# Shaping a nanobody against methylglyoxal synthase

The target, bacterial methylglyoxal synthase: MNIALIAHDAKKKLMQNFCIAYRGILSKNDLYATGTTGRLIEEVTNLSVHKYLAGHLGGAQQLGAAIEHNEIDLVIFLRDPLTVKSHEPDVNNVMTLCDMHNIPVATNLASAELLIKSLDRGDLEWREMYK

The starting nanobody: QVQLVESGGGLVQAGGSLRLSCAASGRTSDIVAMGWFRQAPGKEREFVAAISVSFGITYYADSVKGRFTISRDNAKNTVYLQMNSLKPEDTAVYYCAALALYRDSSGDPVREYYWGQGTQVTVSS

Backbone model:
Amino acid sequence: MNIALIAHDAKKKLMQNFCIAYRGILSKNDLYATGTTGRLIEEVTNLSVHKYLAGHLGGAQQLGAAIEHNEIDLVIFLRDPLTVKSHEPDVNNVMTLCDMHNIPVATNLASAELLIKSLDRGDLEWREMYK
Amino acid sequence: QVQLVESGGGLVQAGGSLRLSCAASGRTSDIVAMGWFRQAPGKEREFVAAISVSFGITYYADSVKGRFTISRDNAKNTVYLQMNSLKPEDTAVYYCAALALYRDSSGDPVREYYWGQGTQVTVSS
């Protein structure tokens, strides 16, 4: 399954901790992130992450295009609910793109834990017929 | 073991319509998706449309979007393909497919595809 890993700047350390905790599941899947988030994940784990450009260089748009074309199966987007910066990915835009294809999206750690465990159980395998 | 039986193929004029049916029997409780693929002479089998069993989520190949509609009768384990505005390029053998999901001894998911024998659709110009 193709998993997109997105974190606002204030949540990048939380994303690293999530990937450490769930590396057993994540290593069985294909991981996608912007250049900065992807490098930070690789620094603290043995995971291999497909890195788009850095977010400020068009990486967020590349990832958005992959979601829009139904190439992503699960999105984990650890958002900062108190800060909106113009250069960071917009949560509403990501959720709209996911809704176009019924792609599950988690915006907090509790939801991410539930969804990653559900993915590991095969609950998204119906998507394989569409690829 | 799942068995798929297609029906509804035939000869139709360009711009016409056909409705394909596919009935699933056997161990249908493991089916997570059903769909249609097609193969024209000299070409590879290509995806046409699919529907998920749980929530009826549909997907279509770009070449058929807006013309074909997939639907499912959950009570009868039957999937339908309504084909409208047919073109000569739609001429192919249409195969029903079912994706079943099993678990191995480690609890990991294992996928199994089941295929019907196909039904011919011919669109004359």
């Amino acid at each position: 399954m193709n998993i997109a890993l997105i974190a606002h700047d204030a949540k990048k350390k939380l994303m690293q901790n999530f990937c450490i905790a769930y590396r057993g599941i994540l290593s069985k899947n294909d991981l996608y992130a912007t250049g900065t988030t992807g490098r930070l994940i690789e620094e603290v784990t043995n995971l291999s992450v497909h890195k788009y450009l850095a977010g400020h260089l068009g990486g967020a748009q590349q990832l958005g295009a992959a979601i829009e074309h139904n190439e992503i199966d699960l999105v984990i987007f650890l958002r900062d609910p108190l800060t909106v910066k113009s250069h960071e990915p917009d949560v509403n835009n990501v959720m709209t793109l996911c809704d176009m294809h019924n792609i599950p999206v988690a915006t907090n750690l509790a939801s991410a834990e539930l969804l990653i465990k559900s993915l590991d159980r095969g609950d998204l395998e119906w998507r394989e017929m569409y690829k | 073991q799942v068995q798929l039986v297609e029906s509804g193929g035939g000869l139709v004029q360009a711009g016409g319509s056909l409705r394909l049916s596919c009935a699933a029997s056997g161990r249908t409780s493991d089916i997570v998706a059903m769909g249609w693929f097609r193969q024209a002479p000299g070409k590879e089998r290509e995806f046409v449309a699919a529907i998920s069993v749980s929530f009826g989520i549909t997907y279509y190949a770009d070449s058929v979007k807006g013309r074909f509609t997939i639907s499912r009768d959950n009570a009868k384990n039957t999937v339908y393909l309504q084909m409208n505005s047919l073109k000569p390029e739609d001429t192919a053998v249409y195969y029903c497919a079912a994706l079943a999901l099993y678990r191995d001894s480690s609890g990991d998911p294992v996928r199994e595809y089941y295929w019907g024998q196909g039904t011919q659709v011919t669109v004359s110009s």

The site centres on the target's C-terminal stretch, where a helix presents W126, M129 and Y130 beside the acidic E125 and E128. Target R121 and G122 meet the binder's CDR3 loop, while target N70, H101 and N102 meet CDR2. Numbering runs sequentially along each chain and follows no antibody scheme.

Every structure and change in binding here is computed, not measured. Each round tests one or more swaps on the reference, the best design so far.

## Around the aromatic residues

Q: Binder V32, in CDR1, rests against target W126. How would you describe the impact of V32T on binding?

A: Strongly negative, the prediction says. The variant has no dependable pose, so its contacts are unknown. Threonine is about valine's size but trades a methyl for a hydroxyl, which suggests that this spot beside the tryptophan prefers a nonpolar group.

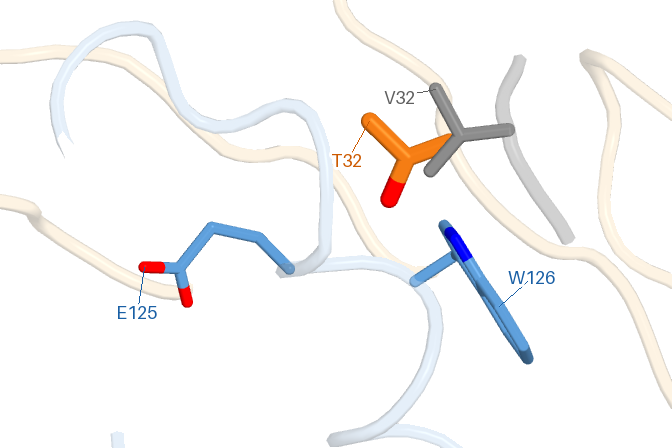
V32T near target E125 and W126, with the old side chain gray, the new one orange and target residues blue. The close-ups each come from a single predicted structure, whose polar contacts are dashed; some don't hold up in repeat predictions, and the text doesn't count them.

Q: Binder Y59, in CDR2, touches target N70, H101 and Y130, hydrogen bonding to N70 and the H101 backbone. What is the verdict on Y59N: tighter, looser or the same?

A: About the same, as modelled, so the reference stands. N59 keeps only the Y130 contact, implying that the tyrosine's hydrogen bonds add little.

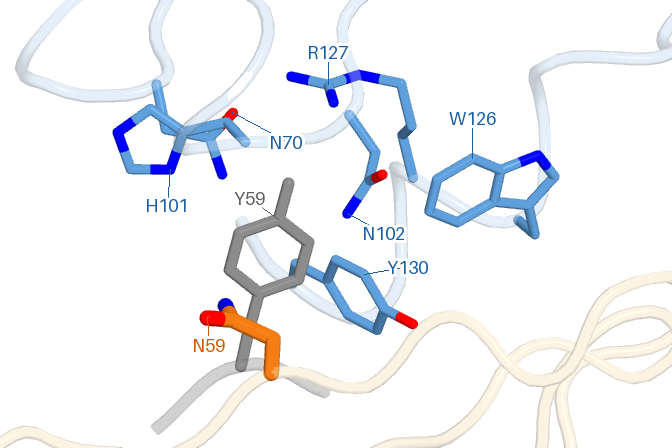
Y59N near target N70, H101 and Y130.

## CDR3 and its neighbours

Q: In the binder's CDR3, L99 grazes the target helix, P109 touches target G122, and R111 forms salt bridges with target E125 and E128. With Y59 swapped too, where does Y59N+L99I+P109R+R111D stand?

A: Far behind the reference in predicted binding, and without a reliable pose. Y59N alone is neutral, so suspicion falls on CDR3. Aspartate at 111 could be repelled by the two glutamates, though this round cannot isolate that effect.

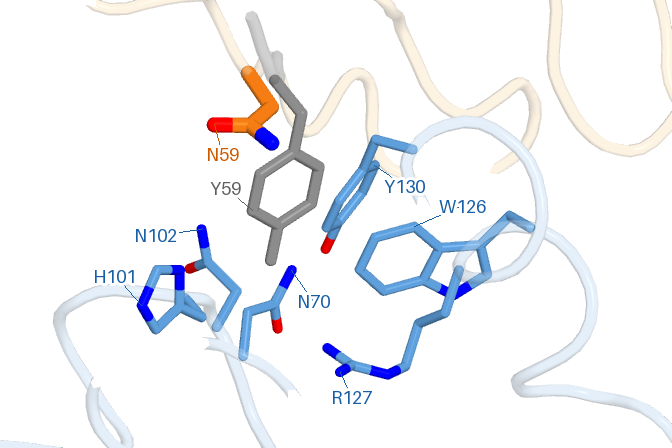
The Y59N swap of this set, near target N70, H101 and Y130.

Q: Binder L101 lies against target G122 and E125, while binder R103 touches target R121 and hydrogen bonds to its backbone. Is L101V+R103H worse at binding than the reference?

A: No, it is predicted to be better, and it becomes the reference. V101 keeps the E125 contact and H103 the backbone bond. Removing a positive charge beside target R121 may help, but neither swap is tested alone.

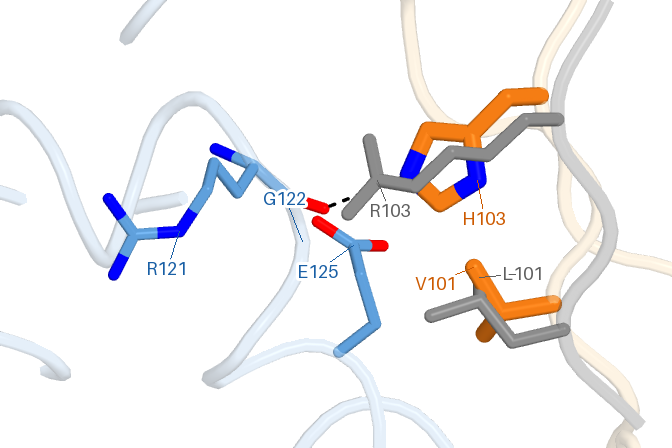
L101V+R103H near target R121, G122 and E125.

## Around M129 and Y130

Q: Binder Y59 now touches target H101 and Y130. In CDR3, A97 grazes target M129, D108 pairs with target K28 but lies near target D120, and Y113 touches M129 and hydrogen bonds to the target's E128 backbone. Does Y59T+A97Y+D108W+Y113N compromise binding?

A: Yes, predicted binding is badly compromised, and no trustworthy pose emerges. Added bulk at 97 and 108, loss of the salt bridge and removal of the ring at 113 are all plausible causes.

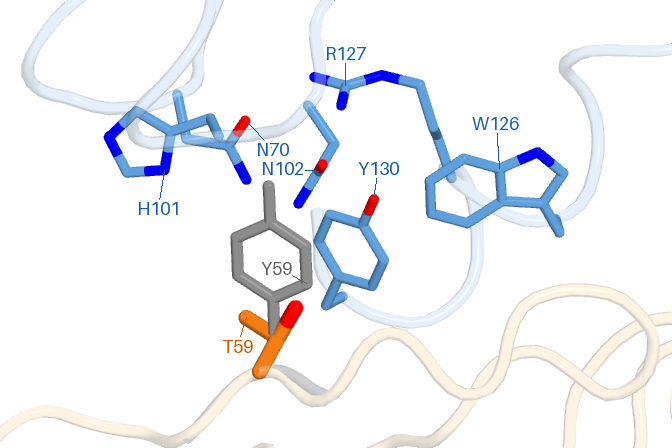
Y59T, laid onto the earlier design's pose, near target N70, H101 and Y130.

Q: Binder G35, in CDR1, only brushes target M129, and binder A100, in CDR3, has no steady contact. Binder Y59 still meets target H101 and Y130, and binder P109 meets target G122. How would binding shift with G35R+Y59H+A100S+P109M?

A: It is predicted to strengthen, and all four swaps carry forward. R35 lies along M129 and hydrogen bonds to the target's K131 backbone. H59 hydrogen bonds to target N70 and touches Y130, M109 reaches both G122 and E125, and S100 stays out of steady contact. Meanwhile binder F37 loses M129, D108 loses its salt bridge, and R111 stops leaning on E128. The new contacts may outweigh these losses, but no single swap can take the credit.

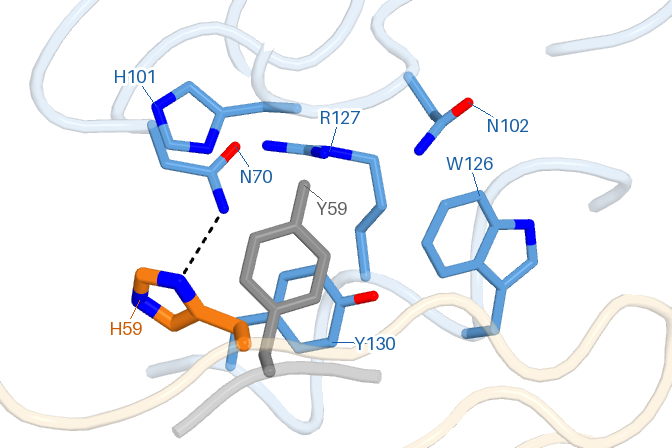
Y59H near target N70, H101 and Y130.

Q: Binder L99 now sits against target M129. How would you describe the impact of L99I?

A: Negligible, by prediction, so leucine stays. I99 touches target E128 as well as M129. Binder S52 and I57 gain M129 and R111 regains E128, but binder A33 loses W126, and F47 and A50 lose Y130. The packing seems redistributed rather than improved.

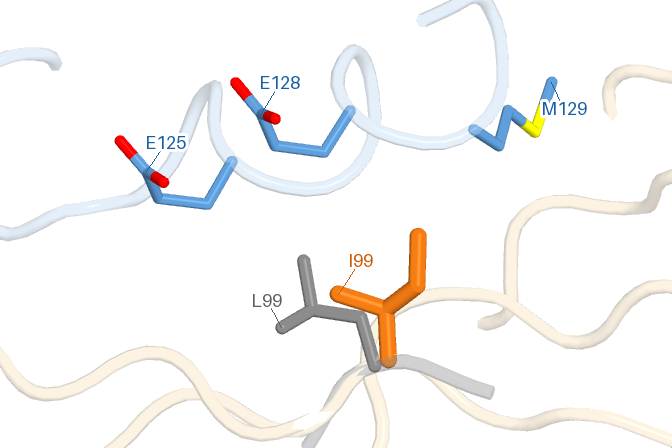
L99I near target E125, E128 and M129.

## CDR1 and CDR2 along the helix

Q: Binder A33, in CDR1, nestles against target W126 and M129, and binder R111 forms a salt bridge with target E125. Is binding tighter, looser or the same with A33S+R111Q?

A: Much looser, as computed, with no pose firm enough to interpret. Serine brings a hydroxyl to a nonpolar patch and glutamine removes a complementary charge; either could be responsible.

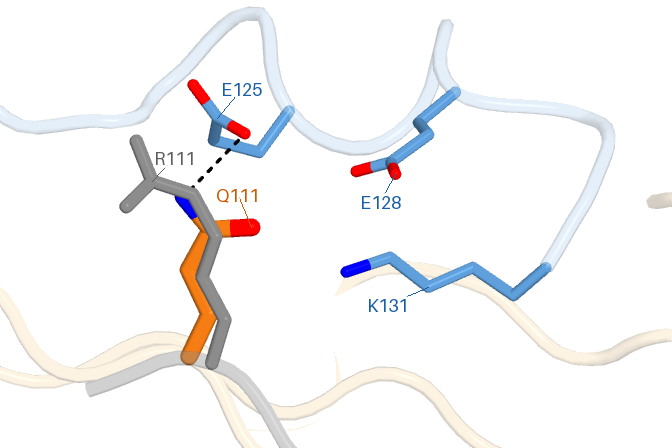
R111Q near target E125, E128 and K131.

Q: Binder S52, in CDR2, touches target W126. Where does S52P stand relative to the reference?

A: Behind it in predicted binding. P52 keeps W126 and adds target Y130, but binder I57 loses W126, and binder H59 loses target N70, hydrogen bond included. Proline's rigid backbone may reshape the loop at its neighbours' expense.

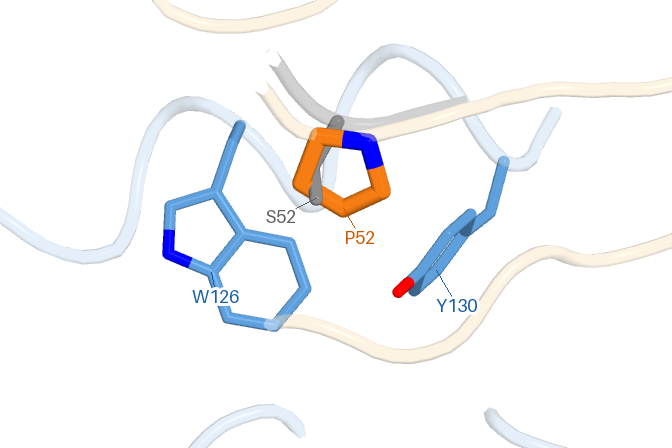
S52P near target W126 and Y130.

Q: Binder S54, also in CDR2, makes no lasting contact with the target. Is S54R worse at binding than the reference?

A: No, modelled binding is better, and this is the new reference. R54 makes no lasting contact either. The only gain is elsewhere, where binder H103 settles against target R121, so the contacts do not readily explain the result.

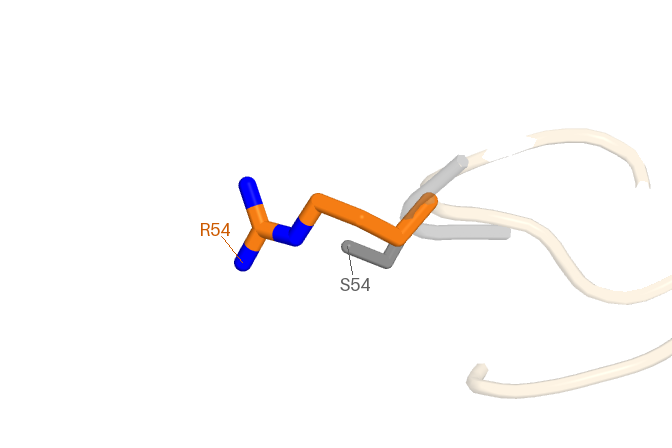
S54R, with no target residue close enough to be drawn.

Q: Binder R35 touches target M129 and hydrogen bonds to the target's K131 backbone. Does the reversal R35G compromise binding?

A: No, predicted binding is about the same, and the reference keeps R35. Glycine only skims M129 and binder L99 loses it, but binder F37 regains it, perhaps in compensation. The arginine's hydrogen bond appears dispensable here.

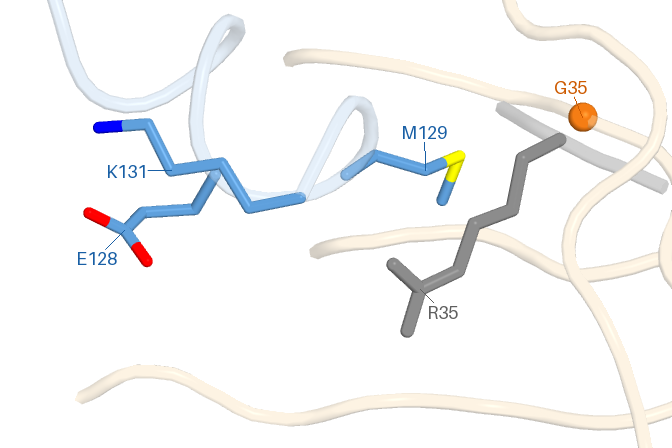
R35G near target E128, M129 and K131.

## Across the nonpolar face and acidic edge

Q: Binder V32 touches target W126, binder L99 touches target M129, and binder R111 pairs with target E125. In CDR2, I57 lies against target N102 and W126 and makes a backbone hydrogen bond to Y130. How would binding shift with V32T+I57S+L99P+R111N?

A: It is expected to weaken greatly, and no credible pose is found. V32T is already very costly alone. Losing nonpolar bulk at 57, constraining the backbone at 99 and neutralizing 111 may add to the cost.

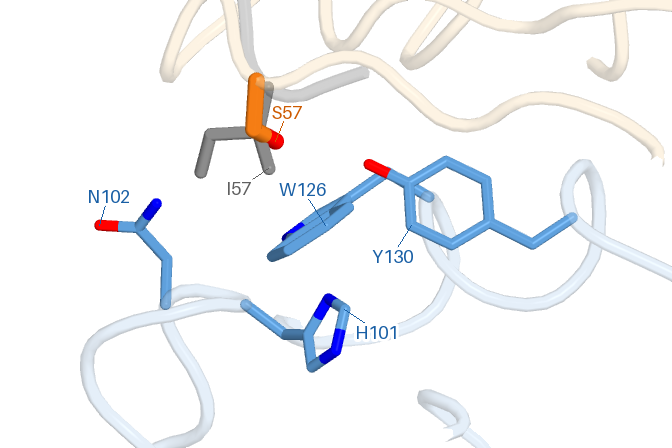
I57S, laid onto the earlier design's pose, near target N102, W126 and Y130.

Q: Binder R35 meets target M129 and the K131 backbone, while binder R111 pairs with target E125. How would you describe the impact of R35K+R111K?

A: Negative, according to the prediction. K35 keeps its partners and adds a hydrogen bond to the target's E128 backbone, and K111 bridges both E125 and E128. Binder I57 and L99 also gain contacts, but A33 loses W126 and M129, and F47 loses Y130. The extra polar links may come at the price of more valuable packing.

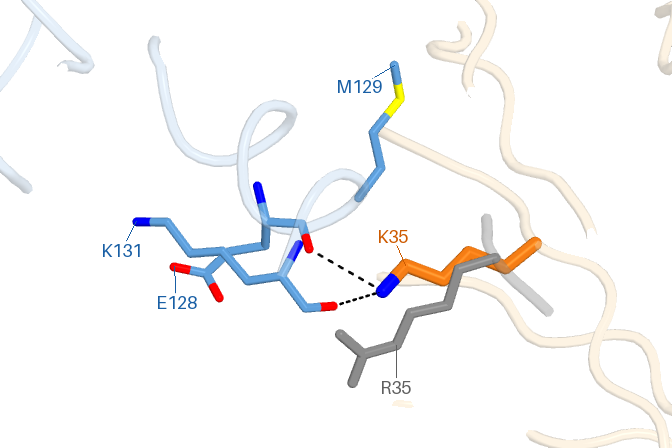
R35K near target E128, M129 and K131.

Q: On the binder, A33 touches target W126 and M129; I57 meets target N102, W126 and Y130; H59 meets target N70 and Y130; and H103 holds target R121. What is the verdict on A33Y+I57V+H59N+H103E?

A: Far looser, as modelled. Y33 keeps its partners and hydrogen bonds to target E128. However, V57 gains M129 while losing the backbone bond to Y130, N59 loses N70, and E103 has no steady contact. Binder F47 and A50 also lose Y130. The bulky tyrosine may shift the helix's seating, though the swaps cannot be separated.

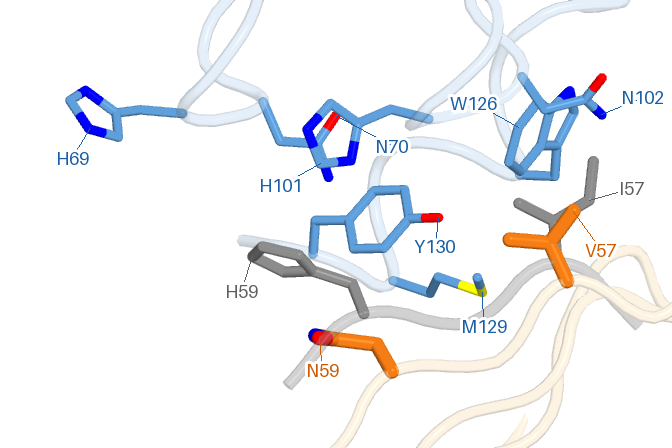
I57V+H59N near target N70, N102, W126, M129 and Y130.

Q: Binder R35 contacts target M129 and K131, while binder D108 now has no stable partner on the target. Where does R35G+D108E stand?

A: Level with the reference in predicted binding, so neither swap is kept. G35 just brushes M129, and E108 finds no stable partner. Binder F37 again gains M129 as L99 loses it, and H103 stops packing against target R121. Both positions seem to tolerate these changes.

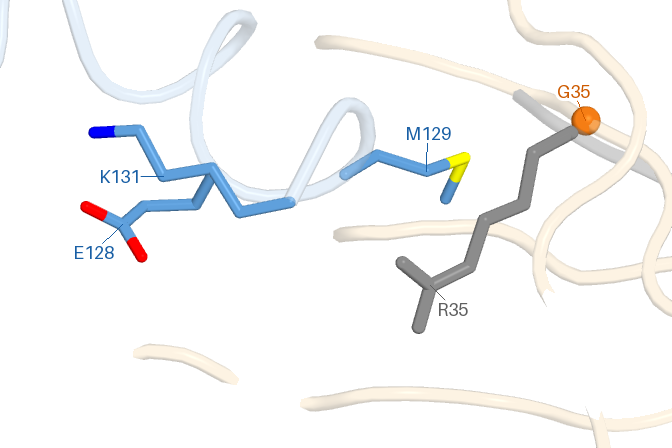
R35G near target E128, M129 and K131.

## What this target wants

The best design is the reference set by the S54R round, carrying G35R+S54R+Y59H+A100S+L101V+R103H+P109M. It is predicted to bind far better than the start, with moderate confidence in its modelled interface.

Its sequence: QVQLVESGGGLVQAGGSLRLSCAASGRTSDIVAMRWFRQAPGKEREFVAAISVRFGITHYADSVKGRFTISRDNAKNTVYLQMNSLKPEDTAVYYCAALSVYHDSSGDMVREYYWGQGTQVTVSS

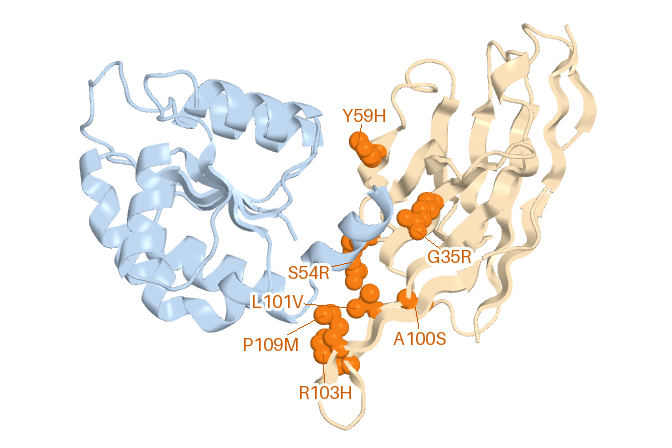
The whole final complex, target pale blue and binder pale orange, with side chains that differ from the start as orange spheres.

The predictions favor a close, largely nonpolar fit around target W126, M129 and Y130, supplied by binder V32, A33, F47, A50, S52, I57, L99 and Y113. Single swaps support valine over threonine at 32, serine over proline at 52, and either leucine or isoleucine at 99. The case for a small residue at 33, isoleucine at 57 and an aromatic ring at 113 rests on combined swaps.

Beside target E125, they favor binder R111, with nonpolar V101 and M109 nearby and H103 at the target's R121 backbone. Every variant replacing R111 falls behind, even with lysine, although each carries other swaps. Binder positions 35 and 59 are more forgiving, and arginine is favored at 54 for reasons that remain unclear.

The predictions argue against polar groups in the nonpolar patch, proline at 52, loss of the positive charge at 111, and extra hydrogen bonds gained at the expense of packing against the helix.